# A three-helix minibinder on a Rathayibacter DUF222 protein

The surface covered by the binder was a largely helical, leucine-rich patch on a DUF222 domain-containing protein from Rathayibacter, with arginines and aspartates around its rim. All structures and outcomes here are computed predictions, plausible but untested by experiment.

Target sequence: MGTIDACRLLADRVEALAASDPPPRALIRAVARDIAGIRGGFLGPLDLLSGGRNRIRGRGFAEPYDDDTRGQARHFAGVAGATLHLGGPLAHLLLRTVGGDAAGSADDRLTRRAVEWSRLLRRGRLPVGDAGEWIRREICDCG

Starting binder, 64 residues: MSEEERIMIEGFLNAVDRKSAKEMEDIFADFKEETGMSDEEYEAMKKEFADFYNFLLKAYKENQ

Backbone model:
């Protein structure tokens, strides 16, 4: 555990935002705005590419998703938000082309999971009440 | 459109423009192979990327 567990803090914030049982898209929008500072609308994807705001700095992500930046909570939340306007494939492609996600990098792997998380919620496969626990289970270091 | 928004759009457009057509096609082709998407899905995604770029370019030019 060592330092501030940003991944668990991310999951806790998602759980808090989900407490009012919002529609999936509203949850994702709130997560992106609250955690990464990503605006709604067409500017959201641009906020992501510009780095957004790193409101939960730290580590705690499982090894495949961990890097030195301490910005992985921002990355997860921002990508999830971008999928609302672009869909998963285009959001992922933007990060691969101009967003700095080298193929096979920790950022790229985290991008795939954020797209998956967003899709599961939007398709009703993951209830919003379980959104934070999914992150704890699938993304965070179990330690 | 605010000046902050204009700068963000300009930054995106410039970042895309700095890549050669060949670099972009190579990234797109690698992405298609990695994801296993169909030819139809791939062409749609390329169109969506271009549409997004052109939408922002138009907005940028109209707010000069």
């Amino acid at each position: 555990m060592g330092t501030i567990d940003a991944c668990r803090l991310l999951a806790d914030r998602v759980e808090a935002l989900a407490a009012s049982d919002p529609p999936p898209r509203a949850l994702i929008r709130a997560v992106a705005r609250d955690i990464a500072g990503i605006r709604g609308g067409f500017l959201g994807p641009l906020d992501l590419l510009s780095g957004g705001r790193n409101r939960i700095r730290g580590r705690g992500f499982a090894e495949p998703y961990d890097d030195d930046t301490r910005g992985q909570a921002r990355h997860f939340a921002g990508v999830a938000g971008a999928t609302l306007h672009l869909g998963g494939p285009l959001a992922h492609l933007l990060l691969r082309t101009v967003g700095g996600d080298a193929a096979g990098s920790a950022d790229d792997r985290l991008t795939r999971r954020a797209v998956e998380w967003s899709r599961l919620l939007r398709r009703g496969r993951l209830p919003v009440g379980d959104a934070g626990e999914w992150i704890r289970r699938e993304i965070c270091d179990c330690g | 459109m605010s000046e902050e928004e204009r700068i963000m759009i300009e930054g995106f457009l410039n970042a895309v423009d700095r890549k050669s057509a060949k670099e972009m096609e190579d990234i797109f082709a690698d992405f298609k192979e990695e994801t296993g998407m169909s030819d139809e899905e791939y062409e749609a995604m390329k169109k969506e990327f271009a549409d997004f770029y052109n939408f922002l370019l138009k907005a940028y030019k109209e707010n000069q």

The binder's first helix lay across target Leu43, Leu46 and Val98, its second ran along Leu93, Arg96 and Thr97, and its third covered Leu90, Leu94 and Phe42. Each design was made by mutating the best binder so far, which I call the parent.

## The edges of the leucine patch

The first design put tyrosine in place of binder Met37, and predicted affinity fell below that of the starting binder. The methionine, in a loop, had made no lasting contact, whereas the tyrosine reached target Pro89. Binder Met45 also shifted from target Leu93 to Pro89, and binder Phe31 lost that proline, so the new contact may have come at the cost of existing packing.

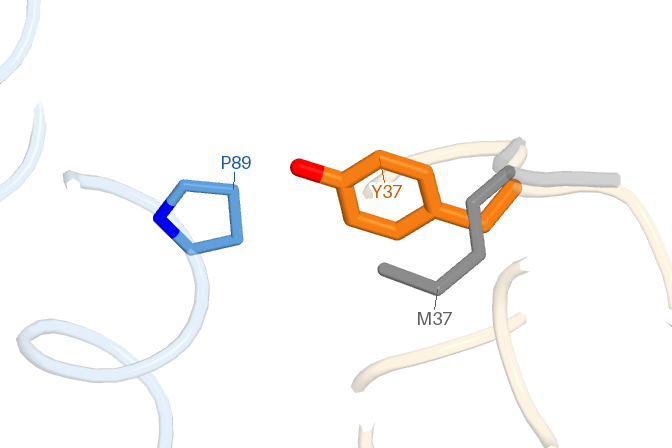
Tyrosine in place of Met37 beside target Pro89, with the old side chain gray, the new one orange and the target blue. Dashes in these pictures mark polar contacts in a single prediction; the discussion ignores those that don't recur across predictions.

Bearing glutamine in place of Met8 and tryptophan in place of Ile27, the binder was predicted to bind less strongly. Gln8 hydrogen-bonded to target Arg39, Asp47, Ser50 and the Leu46 backbone, but Trp27 gave up the isoleucine's contact with target Arg96, and binder Glu4 lost its salt bridge to Arg39. Exposed hydrogen bonds compete with water and perhaps repaid little. Neither mutation was kept.

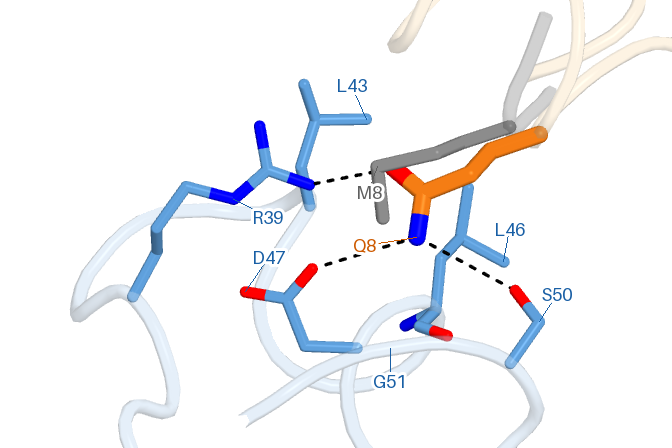
Glutamine in place of Met8, among target Arg39, Leu46, Asp47 and Ser50.

The prediction for valine in place of Met45 was a large gain, and this design became the parent. Methionine had rested only on target Leu93, while valine sat against Pro89, Leu90 and Leu93 together. A short, branched side chain probably fitted this spot better and had less flexibility to lose on binding. The gain came even though the salt bridge from binder Glu4 to target Arg39 disappeared.

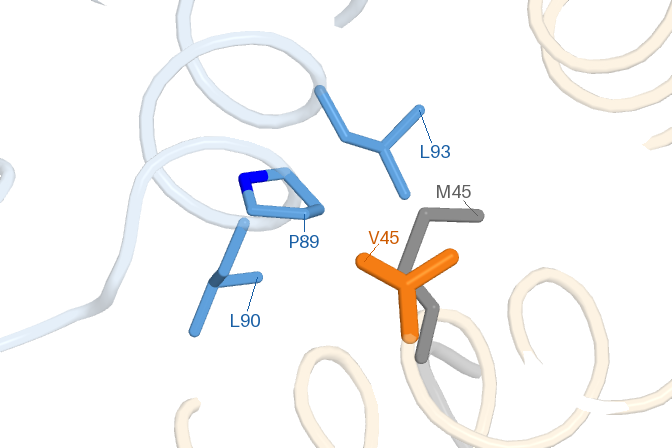
Valine in place of Met45, with target Pro89, Leu90 and Leu93.

## The central leucines and the Arg39–Asp47 rim

Giving the binder glutamate in place of Met24 and isoleucine in place of Phe49 brought a large loss of predicted binding. In the parent, Met24 touched target Thr97, and Phe49 spanned Leu90, Leu93, Leu94 and Thr97. The mutant could not be placed reliably on the target, so there were no contacts to say whether the new charge or the missing ring mattered more.

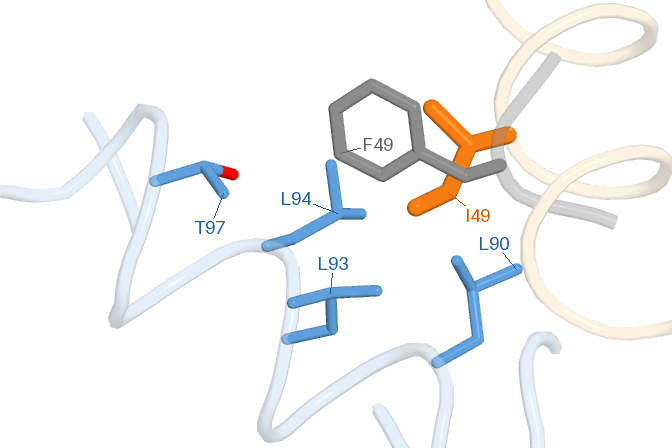
Isoleucine in place of Phe49, with target Leu90, Leu93, Leu94 and Thr97.

The next design had aspartate in place of Glu5 and lysine in place of Met8, and modelled affinity rose. Asp5 stayed against target Leu43 and added a salt bridge to Arg39. Lys8 kept the methionine's contact with target Leu46, reached Ser50 and paired with Asp47, although it also lay near the like charge of Arg39. Matching the rim's charges while preserving packing was the likely benefit, and both mutations were carried forward.

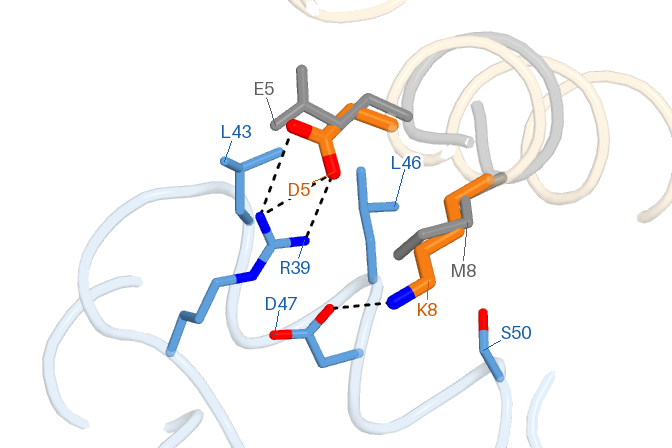
Aspartate in place of Glu5 and lysine in place of Met8, with target Arg39, Leu43, Leu46 and Asp47.

With tyrosine in place of Lys8 and glutamine in place of Phe49, the binder was expected to bind far more weakly. Tyr8 still lay on target Leu46 and Ser50, but the salt bridge to Asp47 was gone. Gln49 hydrogen-bonded to target Thr97 while bringing a polar amide among the leucines that the ring had covered. Either change could have been costly, and the parent stood.

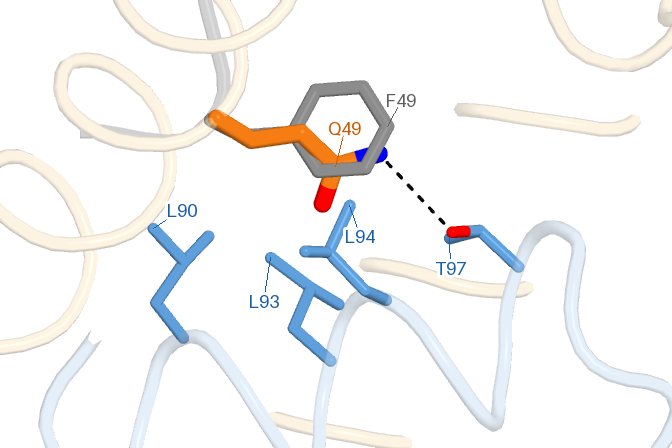
Glutamine in place of Phe49, facing target Leu90, Leu93, Leu94 and Thr97.

## The Arg96–Arg112 rim and the aromatic core

For leucine in place of Val16 and tyrosine in place of Glu34, the computed result was a loss. Leu16 settled on target Val98, which the valine had only grazed. Tyr34 traded the glutamate's salt bridges to target Arg96 and Arg112 for packing against His92 and Arg112 and a backbone hydrogen bond to the latter. Elsewhere, binder Asp30 picked up Arg96, and binder Lys19 lost its hydrogen bond to target Thr97. The added packing apparently did not cover the costs.

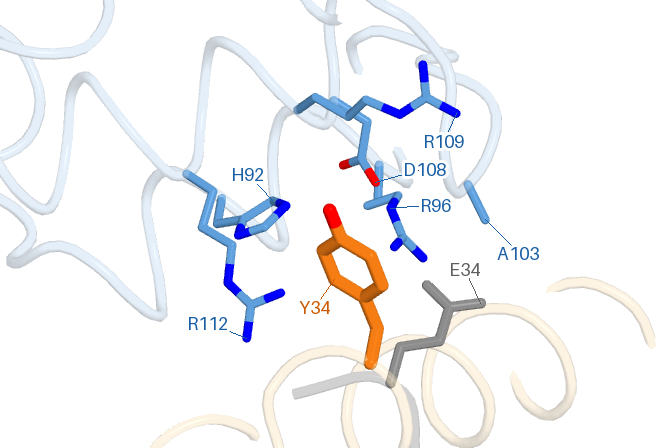
Tyrosine in place of Glu34, near target His92, Arg96, Asp108 and Arg112.

When the binder took on alanine in place of Glu34 and leucine in place of Phe49, predicted binding hardly changed, and the parent was retained. Ala34 made only a backbone hydrogen bond to target Arg112, shedding the salt bridges but also a possible repulsion from Asp108. Leu49 held target Leu90 and Leu93 without reaching Leu94 or Thr97. In this pairing, at least, a smaller hydrophobic residue could stand in for the ring.

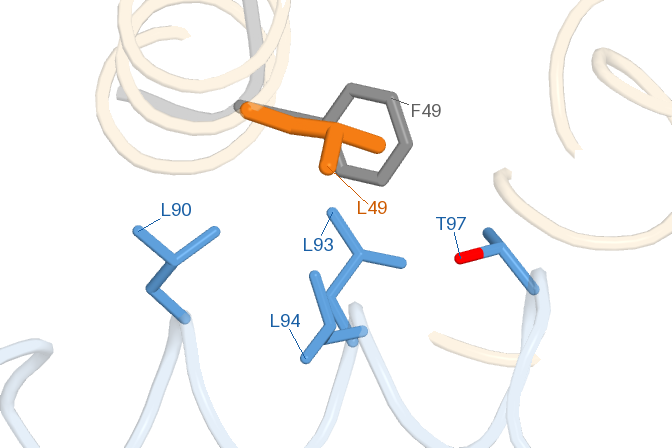
Leucine in place of Phe49, with target Leu90, Leu93, Leu94 and Thr97.

Tyrosine in place of Phe12 came together with serine in place of Glu34, and predicted affinity increased, making this the new parent. Tyr12 covered the same target residues as before: Leu46, Leu49, Leu94 and Val98. Ser34 hydrogen-bonded to target Arg96 and, through its backbone, to Arg112, with no negative charge beside Asp108. Binder Asp30 and Phe31 also engaged Arg96, while binder Lys19 lost its hydrogen bond to target Thr97. The rearranged rim offered a plausible explanation, but neither mutation was tested alone.

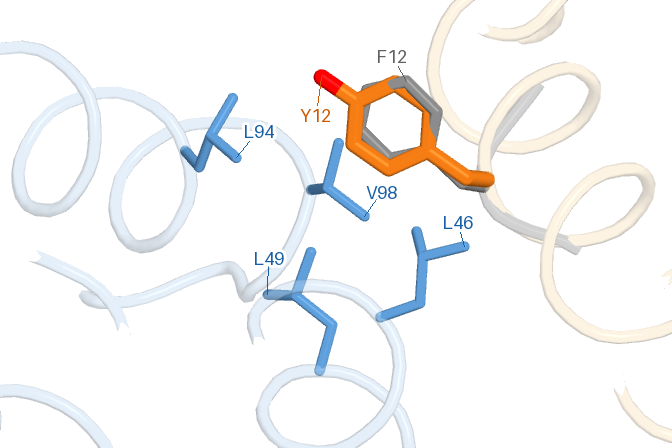
Tyrosine in place of Phe12, with target Leu46, Leu49, Leu94 and Val98.

Carrying aspartate in place of Phe49 and tyrosine in place of Phe52, the binder was predicted to bind much less strongly. Both original rings had lain on target leucines, Phe52 on Leu86 and Leu94. No trustworthy bound arrangement emerged for the mutant. I suspected the cost of burying a carboxylate among leucines, though the tyrosine's hydroxyl may have contributed.

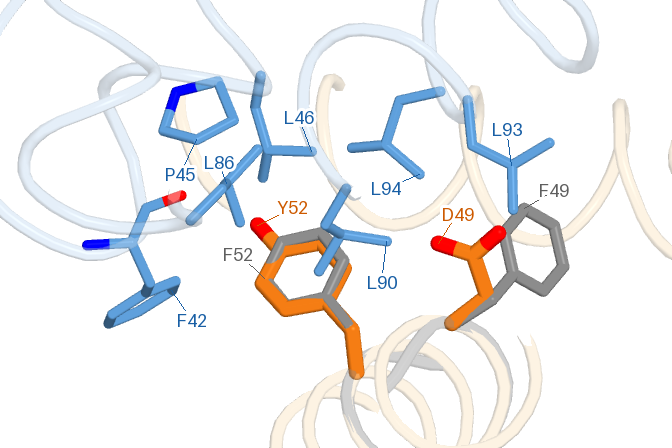
Aspartate in place of Phe49 and tyrosine in place of Phe52, laid onto the parent's pose beside target Leu86, Leu90, Leu93 and Leu94.

The prediction for leucine in place of Phe52, on its own, was a loss. Leucine kept target Leu94 but fell short of Leu86, and binder Ile9 moved from target Leu46 to Leu43. Since both side chains are hydrophobic, the phenylalanine's advantage probably lay in its reach and shape.

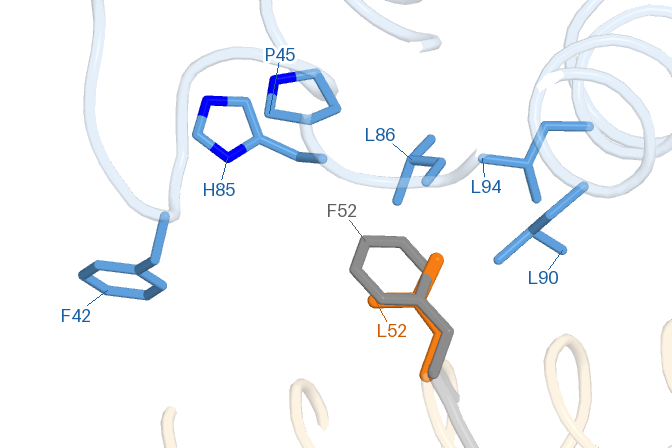
Leucine in place of Phe52, with target Phe42, Leu86, Leu90 and Leu94.

## The second helix along His92 to Thr97

Putting threonine in place of Met24 left modelled binding about the same, and the mutation was not kept. The shorter side chain no longer held target Thr97, which suggested that the methionine's contact had been worth little.

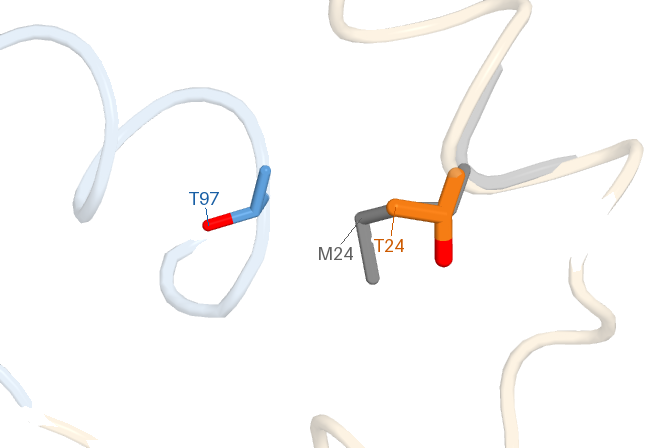
Threonine in place of Met24, near target Thr97.

Another design combined leucine in place of Phe28 with tyrosine in place of Phe31, and its computed affinity roughly matched the parent's. Leu28 kept target Leu93 but lost Thr97. Tyr31 stayed on target His92 and Leu93, left Arg96 and hydrogen-bonded to the Pro89 backbone, while binder Val45 came off Leu93. The new bond may have offset the thinner packing, and the parent stayed as it was.

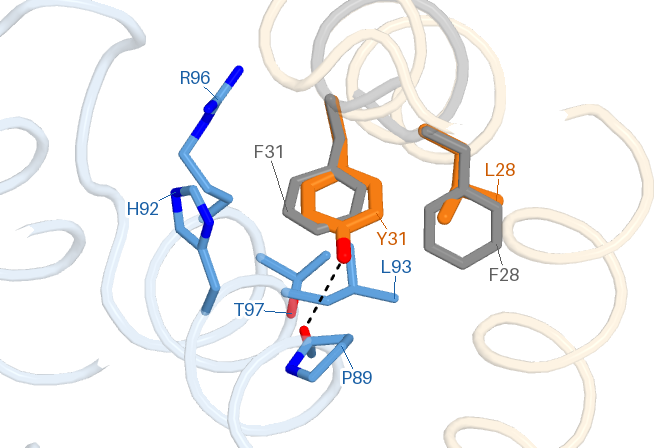
Leucine in place of Phe28 and tyrosine in place of Phe31, with target Pro89, His92, Leu93, Arg96 and Thr97.

With serine in place of Phe31 and methionine in place of Glu48, the binder was expected to hold the target far less tightly. A ring lying across target His92, Leu93 and Arg96 gave way to a hydrogen bond with His92, and binder Ser34 lost its bond to Arg96. Met48 touched target Leu90 just as the glutamate had. The missing ring was therefore the likelier cause, although the pairing left this unproven.

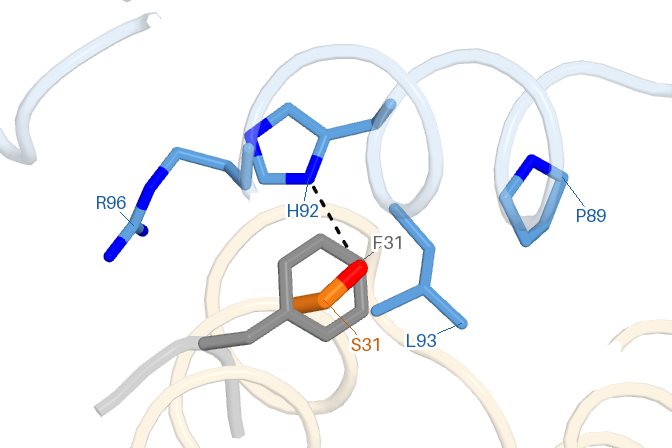
Serine in place of Phe31, with target Pro89, His92, Leu93 and Arg96.

For leucine in place of Met24, the prediction was essentially no change, and methionine stayed. Leucine only brushed target Thr97, and binder Phe28 lost that residue too. As with threonine at this position, loosening the packing around Thr97 seemed to cost little.

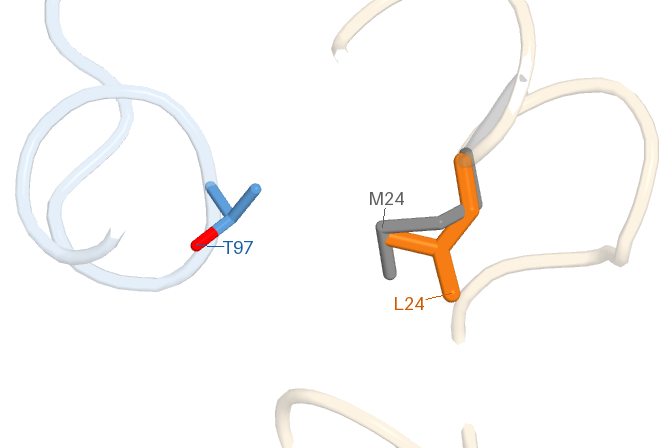
Leucine in place of Met24, near target Thr97.

Giving the binder lysine in place of Asp30 made little difference to predicted binding, so the parent remained. The salt bridge to target Arg96 vanished, and the lysine lay against Ala103 instead. Tolerance of a full charge reversal implied that this bridge was either weak or easily compensated.

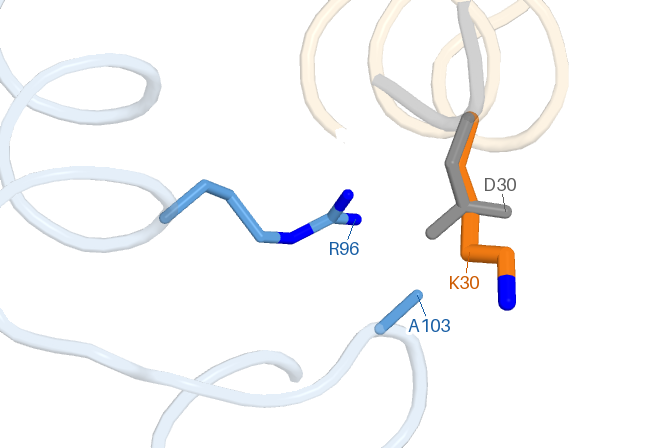
Lysine in place of Asp30, with target Arg96 and Ala103.

## Around Val98 and Arg112

Methionine in place of Val16 was paired with tryptophan in place of Ser34, and modelled affinity dropped sharply. Met16 made fuller contact with target Val98, and Trp34 leaned on Arg112 but lacked the serine's hydrogen bond to Arg96. Binder Phe28, Phe31 and Glu48 lost target Thr97, Arg96 and Leu90, respectively. The extra bulk may have unsettled packing well beyond the mutated sites.

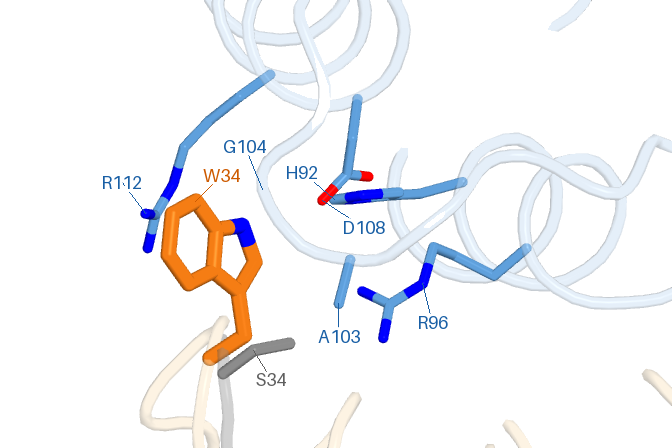
Tryptophan in place of Ser34, near target His92, Arg96, Asp108 and Arg112.

Bearing proline in place of Ala15, the binder was predicted to bind far less strongly. Proline pressed on target Val98, which alanine had scarcely reached. Binder Tyr12 left Val98 and hydrogen-bonded to the backbone of target Pro45, while binder Asp5 and Lys19 lost their packing on target Leu43 and Thr97. Proline cannot donate a helical backbone hydrogen bond, so it probably distorted the first helix.

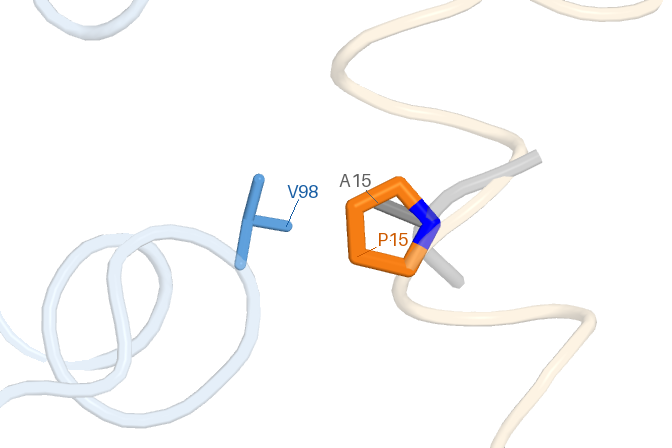
Proline in place of Ala15, beside target Val98.

## The interface as a whole

The best design was the one that introduced Tyr12 and Ser34, having inherited Val45, Asp5 and Lys8. Its predicted binding was far better than the starting binder's, and its interface was modelled with confidence.

Final binder: MSEEDRIKIEGYLNAVDRKSAKEMEDIFADFKESTGMSDEEYEAVKKEFADFYNFLLKAYKENQ

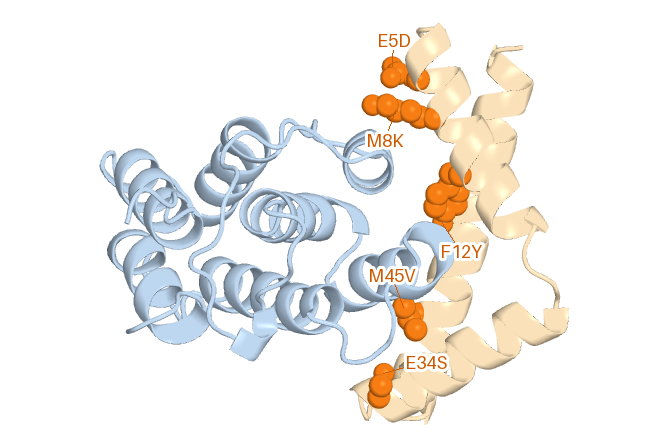
The final complex, with the target pale blue, the binder pale orange and the side chains that differ from the start as orange spheres.

The predictions favored a hydrophobic core over the target's leucines, carried by aromatic rings at binder positions 12, 31, 49 and 52 and a compact valine at 45, the only gain traced to a single mutation. Position 52 preferred phenylalanine to leucine. In paired mutations, position 31 tolerated tyrosine and position 49 tolerated leucine, whereas designs with serine at 31, or isoleucine, glutamine or aspartate at 49, fared much worse.

At the rims, the predictions favored aspartate at binder position 5 and lysine at 8, opposite target Arg39 and Asp47, and a small, neutral hydrogen-bonding residue at 34, facing target Arg96 and Arg112. Binder position 24 accepted threonine or leucine, and position 30 accepted either charge. The changes to avoid, on this evidence, were polar replacements for the core rings, tyrosine at loop position 37, added bulk at 16 and 34 together, and proline within the first helix.